The target is the STAS/SEC14 domain-containing protein from a Polyangiaceae bacterium. Everything said here about binding rests on computed structure predictions, the outcomes included; none of it has been measured.

Target: MRTDHDTEPLIVGPHEFRFVPPNQVRFYLRDTFDGPEVEAHLQFGYKYAELCGGLVECIVDMSQFKRVTESGRQRLTRVERPYPYHGCALLGGSFPTRTIANMIIAAGRVLTPKSFSFPIKFVDTWEDAEAWFQELQAKRRA

Starting binder: DKLRRRYLRKFRRIFKRALRQYIALRGDDDDDDDNGDFLRRLYRAYRRYRDDDDGGEALFEYFLRV

### Variant 1: Y7R and R65T

The edits are Y to R at position 7, in the binder's first helix, and R to T at position 65, near the end of its third. As a result of the pair, predicted affinity toward the target is plainly gained, and both edits are carried forward.

In the starting design, binder Y7 lies against target R109 and V110. R7 keeps V110, gives up R109 and reaches P113. A likely reason is that arginine, though charged at its tip, has a long hydrocarbon stem that can rest on V110 and P113. Position 65 has only marginal contact with target E70, R73 and Q74 before and after, so its share in the gain is unclear.

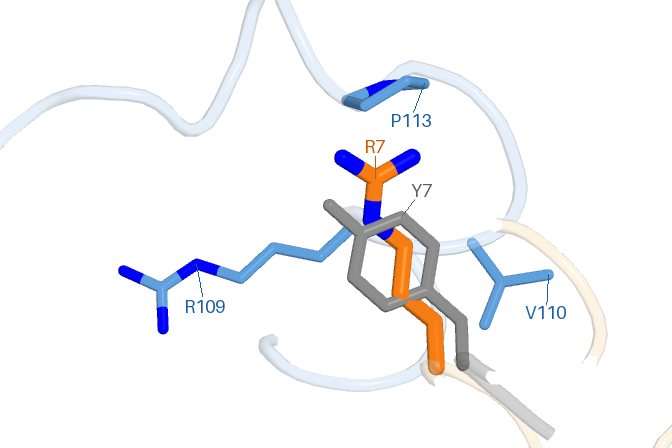
Y to R at position 7, with the old side chain in gray, the new one in orange and target residues R109, V110 and P113 in blue. The close-ups each come from a single predicted structure, whose polar contacts are dashed; the text follows the consensus of the predictions, so the two can differ.

### Variant 2: Q21F and F63V

Here Q becomes F at position 21 in helix 1, and F becomes V at position 63 in helix 3. The double mutant should bind the target far less avidly than the best design so far, by prediction, and it is set aside.

In the best design so far, Q21 touches target F95. F63 sits among R73, M103, I104 and A107, while its backbone hydrogen-bonds to R73. The model places the variant too uncertainly for new contacts to be read. Valine is still apolar but much smaller than phenylalanine, so it probably fills less of the space at position 63. How much F21 adds to the loss cannot be separated.

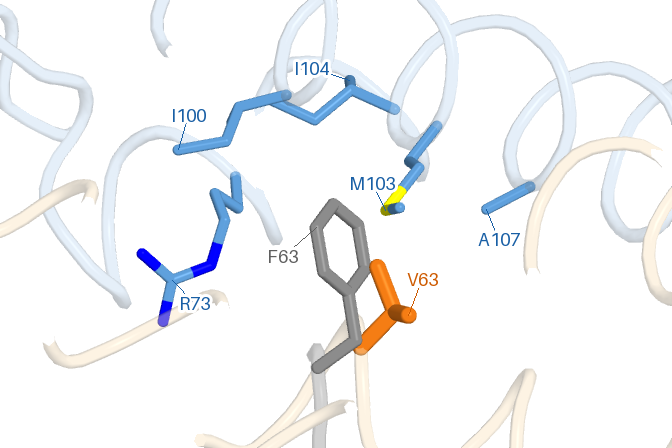
F to V at position 63, drawn with target residues R73, I100, M103, I104 and A107.

### Variant 3: Y22H and G56P

Y becomes H at position 22, toward the end of helix 1, and G becomes P at position 56, at the start of helix 3. Where these two edits are made, this binder's predicted affinity is preserved. With no clear gain, the best design so far stays as it was.

Y22 lies against target F95 and P96. H22 keeps F95 but loses P96. Histidine is smaller and more polar than tyrosine, yet it still offers an aromatic ring to F95, which may be why the exchange is tolerated. Position 56 has no steady contact with the target in either form, so the interface says nothing about the proline.

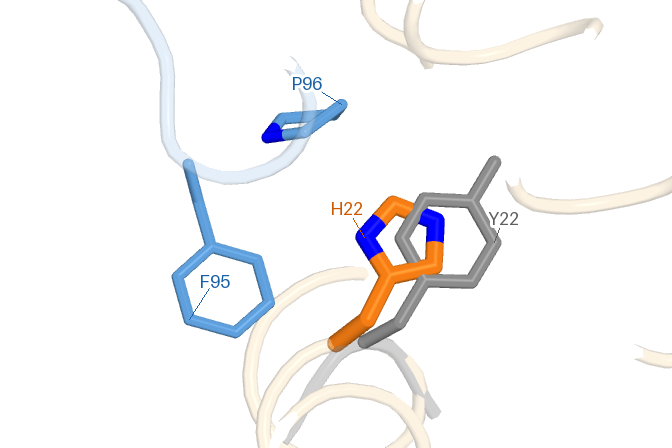
Y to H at position 22, beside target residues F95 and P96.

### Variant 4: L39V and F60Q

L becomes V at position 39 in helix 2, and F becomes Q at position 60 in helix 3. As a result of these edits, affinity toward the target is lost, and the predicted loss is large. Neither edit is kept.

Before the change, L39 rests on target P96 and T99, and F60 covers A107, V110 and L111. The variant has no reliably modelled position on the target, so its own contacts cannot be described. The clearest chemical mismatch is at position 60, where glutamine brings a polar amide to a patch of three apolar residues. Valine is a milder change, a slightly shorter apolar side chain, but the pair does not show which edit costs more.

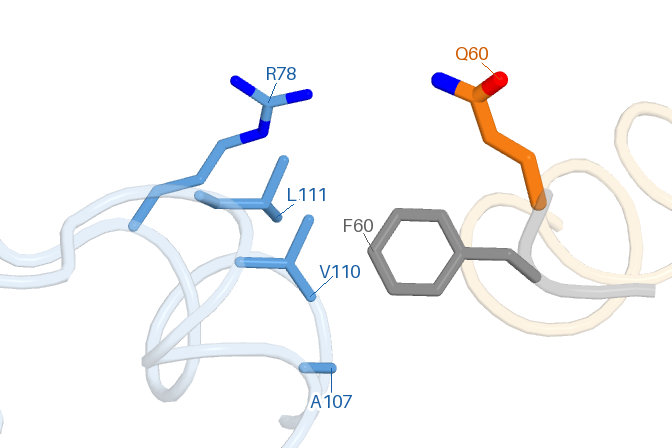
F to Q at position 60, with the variant laid onto the earlier design's pose, near target residues R78, A107, V110 and L111.

### Variant 5: F63K and L64T

Two neighbors in helix 3 change together: F to K at position 63 and L to T at position 64. The double mutant should bind the target far less avidly than the best design so far, according to the predictions, and is dropped.

F63 meets target R73, M103, I104 and A107, and L64 meets T77 and L111. The backbones of both residues also hydrogen-bond to the target, at R73 and Q74. None of this can be traced in the variant, whose placement is uncertain. Lysine probably suits its site poorly: it carries a positive charge into a largely apolar setting that also contains the positive R73. Threonine is shorter and more polar than leucine, and its separate effect is unknown.

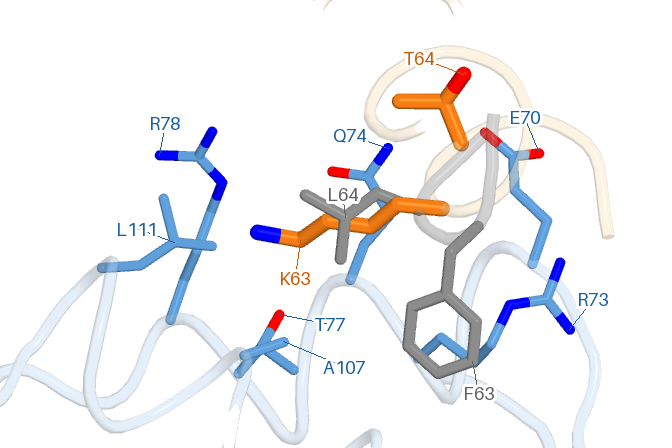
F to K at position 63 and L to T at position 64, laid onto the earlier design's pose, with target residues E70, R73, Q74, T77, R78, A107 and L111.

### Variant 6: F11Y and L64M

F becomes Y at position 11, in the middle of helix 1, and L becomes M at position 64. Where both are made, this binder's predicted affinity slips, plainly but not drastically. The best design so far remains the reference.

F11 sits on target M103, A106 and A107; Y11 holds A106, loses the other two and touches V110. M64 keeps the backbone hydrogen bond to Q74 and the contact with T77, but no longer reaches L111. The added hydroxyl of tyrosine may fit less easily among these apolar residues. Elsewhere, binder L19 and L39 gain contact with M103, while R4 loses V110 and I14 loses N102, so the whole helix packing has shifted a little.

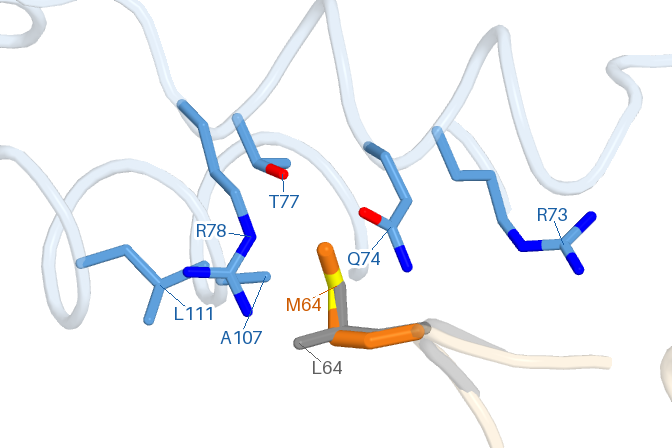
L to M at position 64, drawn with target residues R73, Q74, T77, R78, A107 and L111.

### Variant 7: N35F and L64V

N becomes F at position 35, early in helix 2, and L becomes V at position 64. As a result, affinity toward the target is lost, with a large drop predicted. Both edits are discarded.

N35 is well connected: its backbone pairs with that of target K66, its side chain hydrogen-bonds to K66's backbone and to T97, and it also touches P96 and I100. F35 keeps P96 and I100 and adds R67, but every one of those hydrogen bonds disappears. Phenylalanine's side chain cannot form such bonds, which probably contributes to the loss. V64 retains its backbone bond to Q74 but loses T77 and L111, so the shorter side chain may share the blame.

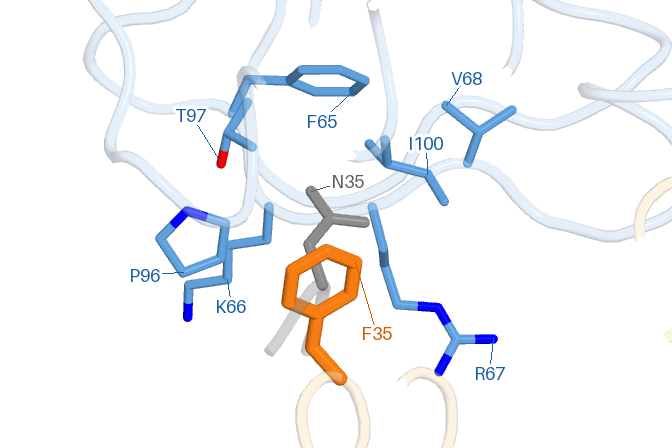
N to F at position 35, among target residues F65, K66, R67, V68, P96, T97 and I100.

### Variant 8: A18I and F63E

A becomes I at position 18 in helix 1, and F becomes E at position 63 in helix 3. The double mutant should bind the target far less avidly than the best design so far, again as a prediction. It is not carried forward.

A18 is a small residue against target F95 and T99, and F63 occupies the site formed by R73, M103, I104 and A107. The variant's modelled placement is too doubtful to show what replaces these contacts. Glutamate could in principle attract R73, but its charge is a poor match for M103, I104 and A107, and this may outweigh any such attraction. Isoleucine is bulkier than alanine, and its own effect stays hidden.

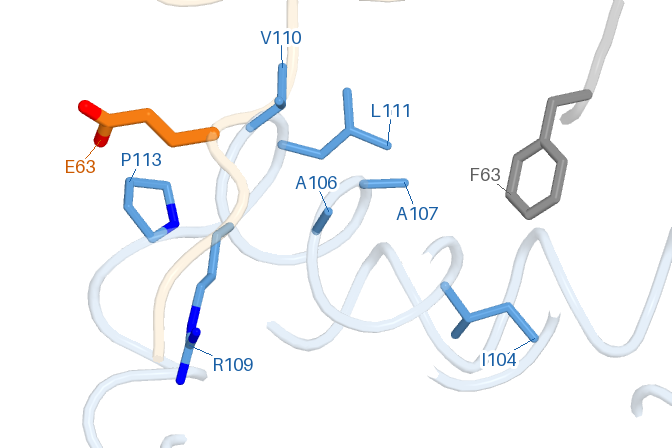
F to E at position 63, laid onto the earlier design's pose, with target residues I104, A106, A107, R109, V110, L111 and P113.

### Variant 9: L42A and F63M

L becomes A at position 42 in helix 2, and F becomes M at position 63. Where these edits are made, this binder's affinity falls far in the predictions, and the best design so far stands.

L42 contacts target M103, whereas A42 has no steady contact at all. M63 keeps much of what F63 had: the backbone hydrogen bond to R73 and the contacts with R73, M103 and I104. It loses only A107. The likeliest reading is that the short alanine leaves M103 poorly covered, particularly as binder F11 also lets go of M103. Still, the two edits are not tested apart, and methionine's lack of an aromatic ring could matter too.

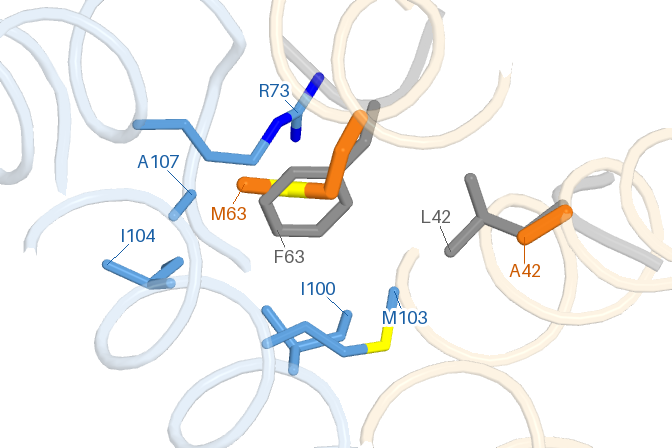
L to A at position 42 and F to M at position 63, with target residues R73, I100, M103, I104 and A107.

### Variant 10: D34P and N35A

At the start of helix 2, D becomes P at position 34 and N becomes A at position 35. As a result of the pair, predicted affinity toward the target is plainly gained. Both edits join the best design so far.

D34 lies near target R67 and close to the binder's own D31, a like charge. P34 touches both K66 and R67. A35 keeps the backbone pairing with K66 and the contacts with P96 and T97, but loses the side-chain hydrogen bonds and I100. Binder D33 also loses its bonds to S94 and T97, while D32 forms a salt bridge with K66. Removing one of several crowded negative charges may help here, enough to offset the lost bonds.

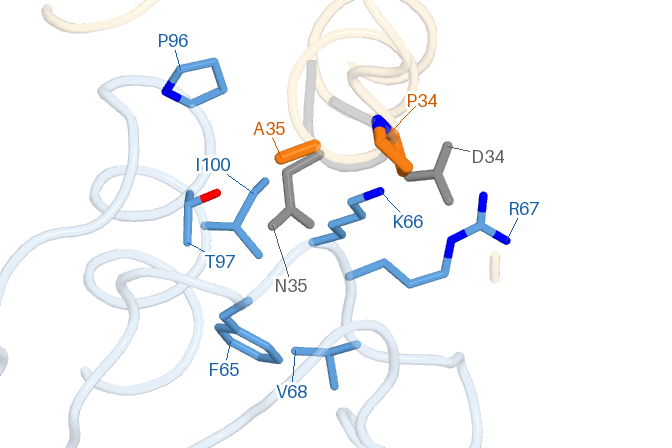
D to P at position 34 and N to A at position 35, with target residues F65, K66, R67, V68, P96, T97 and I100.

### Variant 11: F11Y and F60K

F becomes Y at position 11 in helix 1, and F becomes K at position 60 in helix 3. The double mutant should bind the target far less avidly than the best design so far, as modelled, so neither edit is kept.

This time Y11 holds all three of its target neighbors, M103, A106 and A107. K60 stays against V110 and L111 but loses A107. A charged lysine is poorly matched to that apolar patch, which makes it the more likely source of the loss, though the pair cannot prove it. Binder I14 and A18 also lose N102 and F95, while L8, L19 and L39 gain contacts that evidently do not compensate.

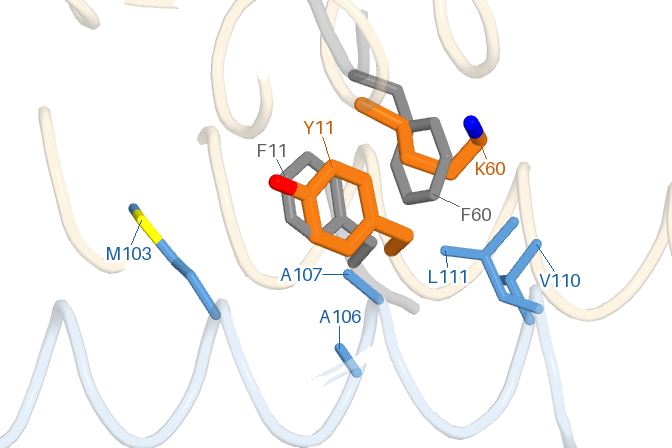
F to Y at position 11 and F to K at position 60, near target residues M103, A106, A107, V110 and L111.

### Variant 12: R4Y and I14V

Both edits lie in helix 1: R to Y at position 4 and I to V at position 14. Where they are made, this binder's affinity slips by a plain margin in the predictions, and the best design so far is unchanged.

Y4 rests on target V110 just as R4 does. V14 exchanges N102 for A106. Valine is a little shorter than isoleucine, which may account for the altered contact. The wider change is at binder A18, which loses both F95 and T99, while F63 regains A107. The contacts do not settle which edit is responsible.

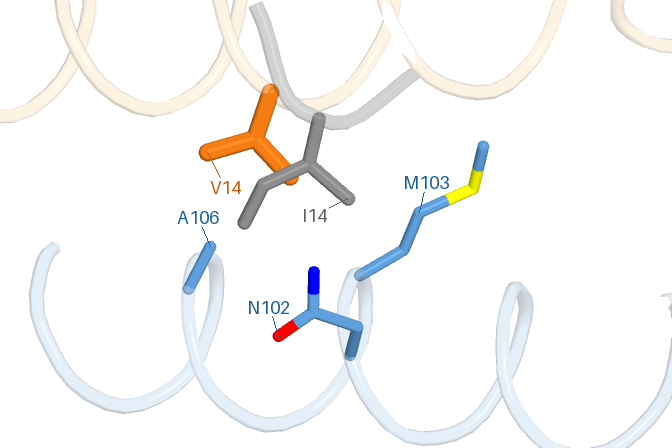
I to V at position 14, with target residues N102, M103 and A106.

### Variant 13: I14L and L42F

I becomes L at position 14 in helix 1, and L becomes F at position 42 in helix 2. As a result of these edits, affinity toward the target is lost, and by a large predicted margin. The design is not adopted.

L14 gives up target N102 and makes only marginal contact with A106. F42 still meets M103, as L42 does. Leucine has the same size and polarity as isoleucine but a different branching, so shape may be the issue at position 14, and phenylalanine may be too bulky at 42. The listed contacts, including A18's loss of F95, do not fully explain so large a fall.

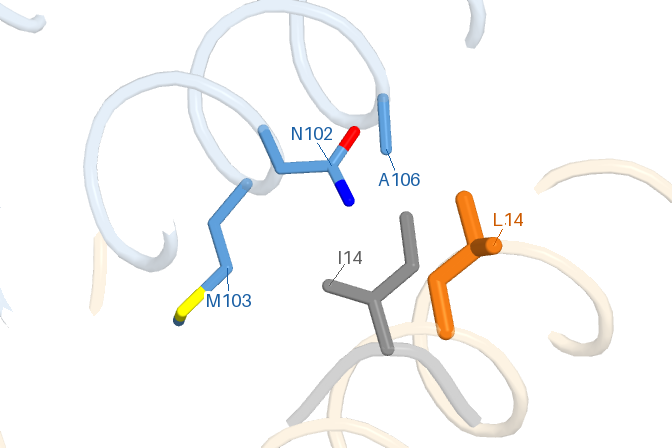
I to L at position 14, with target residues N102, M103 and A106.

### Variant 14: A18Q and F38L

A becomes Q at position 18 in helix 1, and F becomes L at position 38 in helix 2. The double mutant should bind the target less avidly than the best design so far; the predicted loss is plain, and the edits are left behind.

Q18 keeps target T99 but loses F95. L38 keeps I100 but loses R73. Leucine is smaller than phenylalanine and has no aromatic face to offer the arginine, a plausible part of the cost. Elsewhere D32 loses its salt bridge with K66, A35 loses T97 and L64 loses L111, so the damage is not confined to the edited sites.

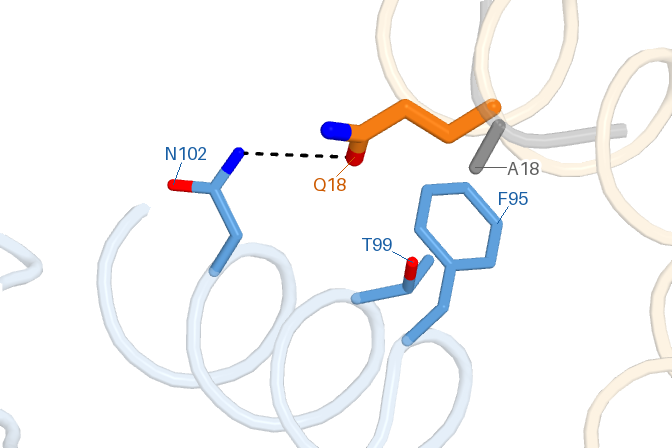
A to Q at position 18, beside target residues F95, T99 and N102.

### Variant 15: L8A and F38L

L becomes A at position 8 in helix 1, alongside the same F to L edit at position 38. Where this pair is made, this binder's predicted affinity drops by a large margin, and the best design so far holds its place.

L8 has only a marginal contact with target V110, and A8 has none. L38 again keeps I100 and loses R73. Nearby, R4 loses V110 and R7 loses P113, while K10 gains V110. Trimming L8 probably weakens the apolar cover at this end of helix 1, but its direct contact was slight, so the size of the fall is not fully explained.

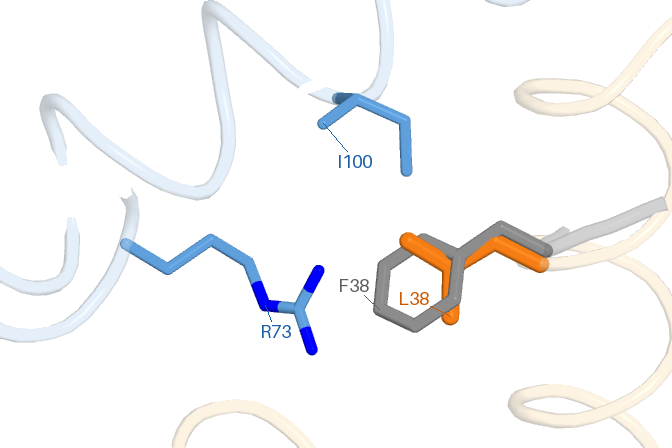
F to L at position 38, with target residues R73 and I100, in the variant that also carries L8A.

### Variant 16: L25Y and F38L

L becomes Y at position 25, near the end of helix 1, and F becomes L at position 38 once more. As a result, affinity toward the target is lost, to a plain extent in the predictions. Neither edit is carried on.

L25 has no steady contact with the target, whereas Y25 reaches F95. The new contact brings no net benefit: A18 loses F95, A35 loses T97 and L64 loses L111. L38 keeps I100 without R73, as in the other variants with this edit. The loss of that aromatic contact may again contribute, though every test of F38L includes a second edit.

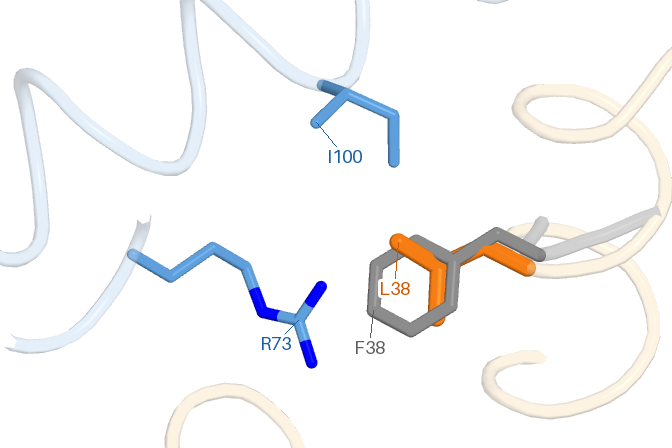
F to L at position 38, with target residues R73 and I100, in the variant that also carries L25Y.

### Variant 17: P34K and L39A

Both edits are in helix 2: P to K at position 34 and L to A at position 39. The double mutant should bind the target far less avidly than the best design so far, on the computed evidence, and is rejected.

P34 touches target K66 and R67; K34 keeps only R67. L39 lies against P96, T99 and I100, and A39 has no steady contact. Alanine is probably too short to cover those residues. Lysine also adds a positive charge beside two others, and D32's salt bridge with K66 is gone, so position 34 may contribute as well.

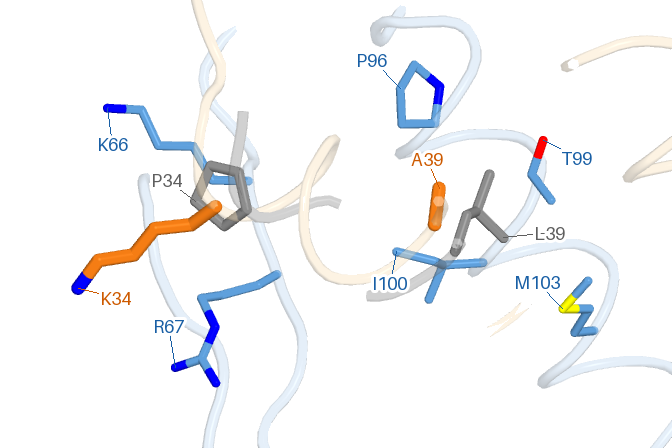
P to K at position 34 and L to A at position 39, with target residues K66, R67, P96, T99, I100 and M103.

The overall best design is the one formed at variant 10, with R7, P34, A35 and T65. It is predicted to bind far better than the starting design.

Final binder: DKLRRRRLRKFRRIFKRALRQYIALRGDDDDDDPAGDFLRRLYRAYRRYRDDDDGGEALFEYFLTV

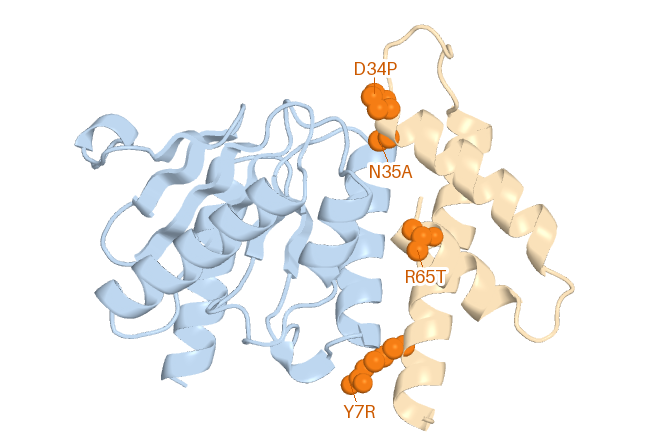
The whole final complex, with the target in pale blue, the binder in pale orange and the side chains that differ from the start as orange spheres.

### What this target wants from a binder

The predictions favor a broad apolar face spread over three helices. In helix 3, positions 60 and 63 call for phenylalanine. F60 covers target A107, V110 and L111, and F63 meets R73, M103 and I104. Every variant that changes either one falls far, whether the newcomer is polar, charged or a different apolar residue, although a second edit is always present. Leucine suits position 64, and threonine, methionine and valine there all accompany losses.

In helix 2, leucine is favored at 39 and 42, where shortened side chains give up contact, and phenylalanine at 38, where it spans R73 and I100. In helix 1, phenylalanine at 11, isoleucine at 14 and a small alanine at 18 are the safest choices; the evidence against replacements is again shared with partner edits. Position 22 has more freedom, since histidine serves about as well as tyrosine when paired with G56P.

Around target K66 and R67, the favored arrangement is proline at 34 and alanine at 35, with D32 free to pair with K66. Bulk at 35 and positive charge at 34 both appear in variants that fall far. At the edge near V110 and P113, arginine at 7 is favored, as part of a pair. Above all, the predictions advise against putting charge or polar groups into the apolar center, and against trimming the large side chains that fill it.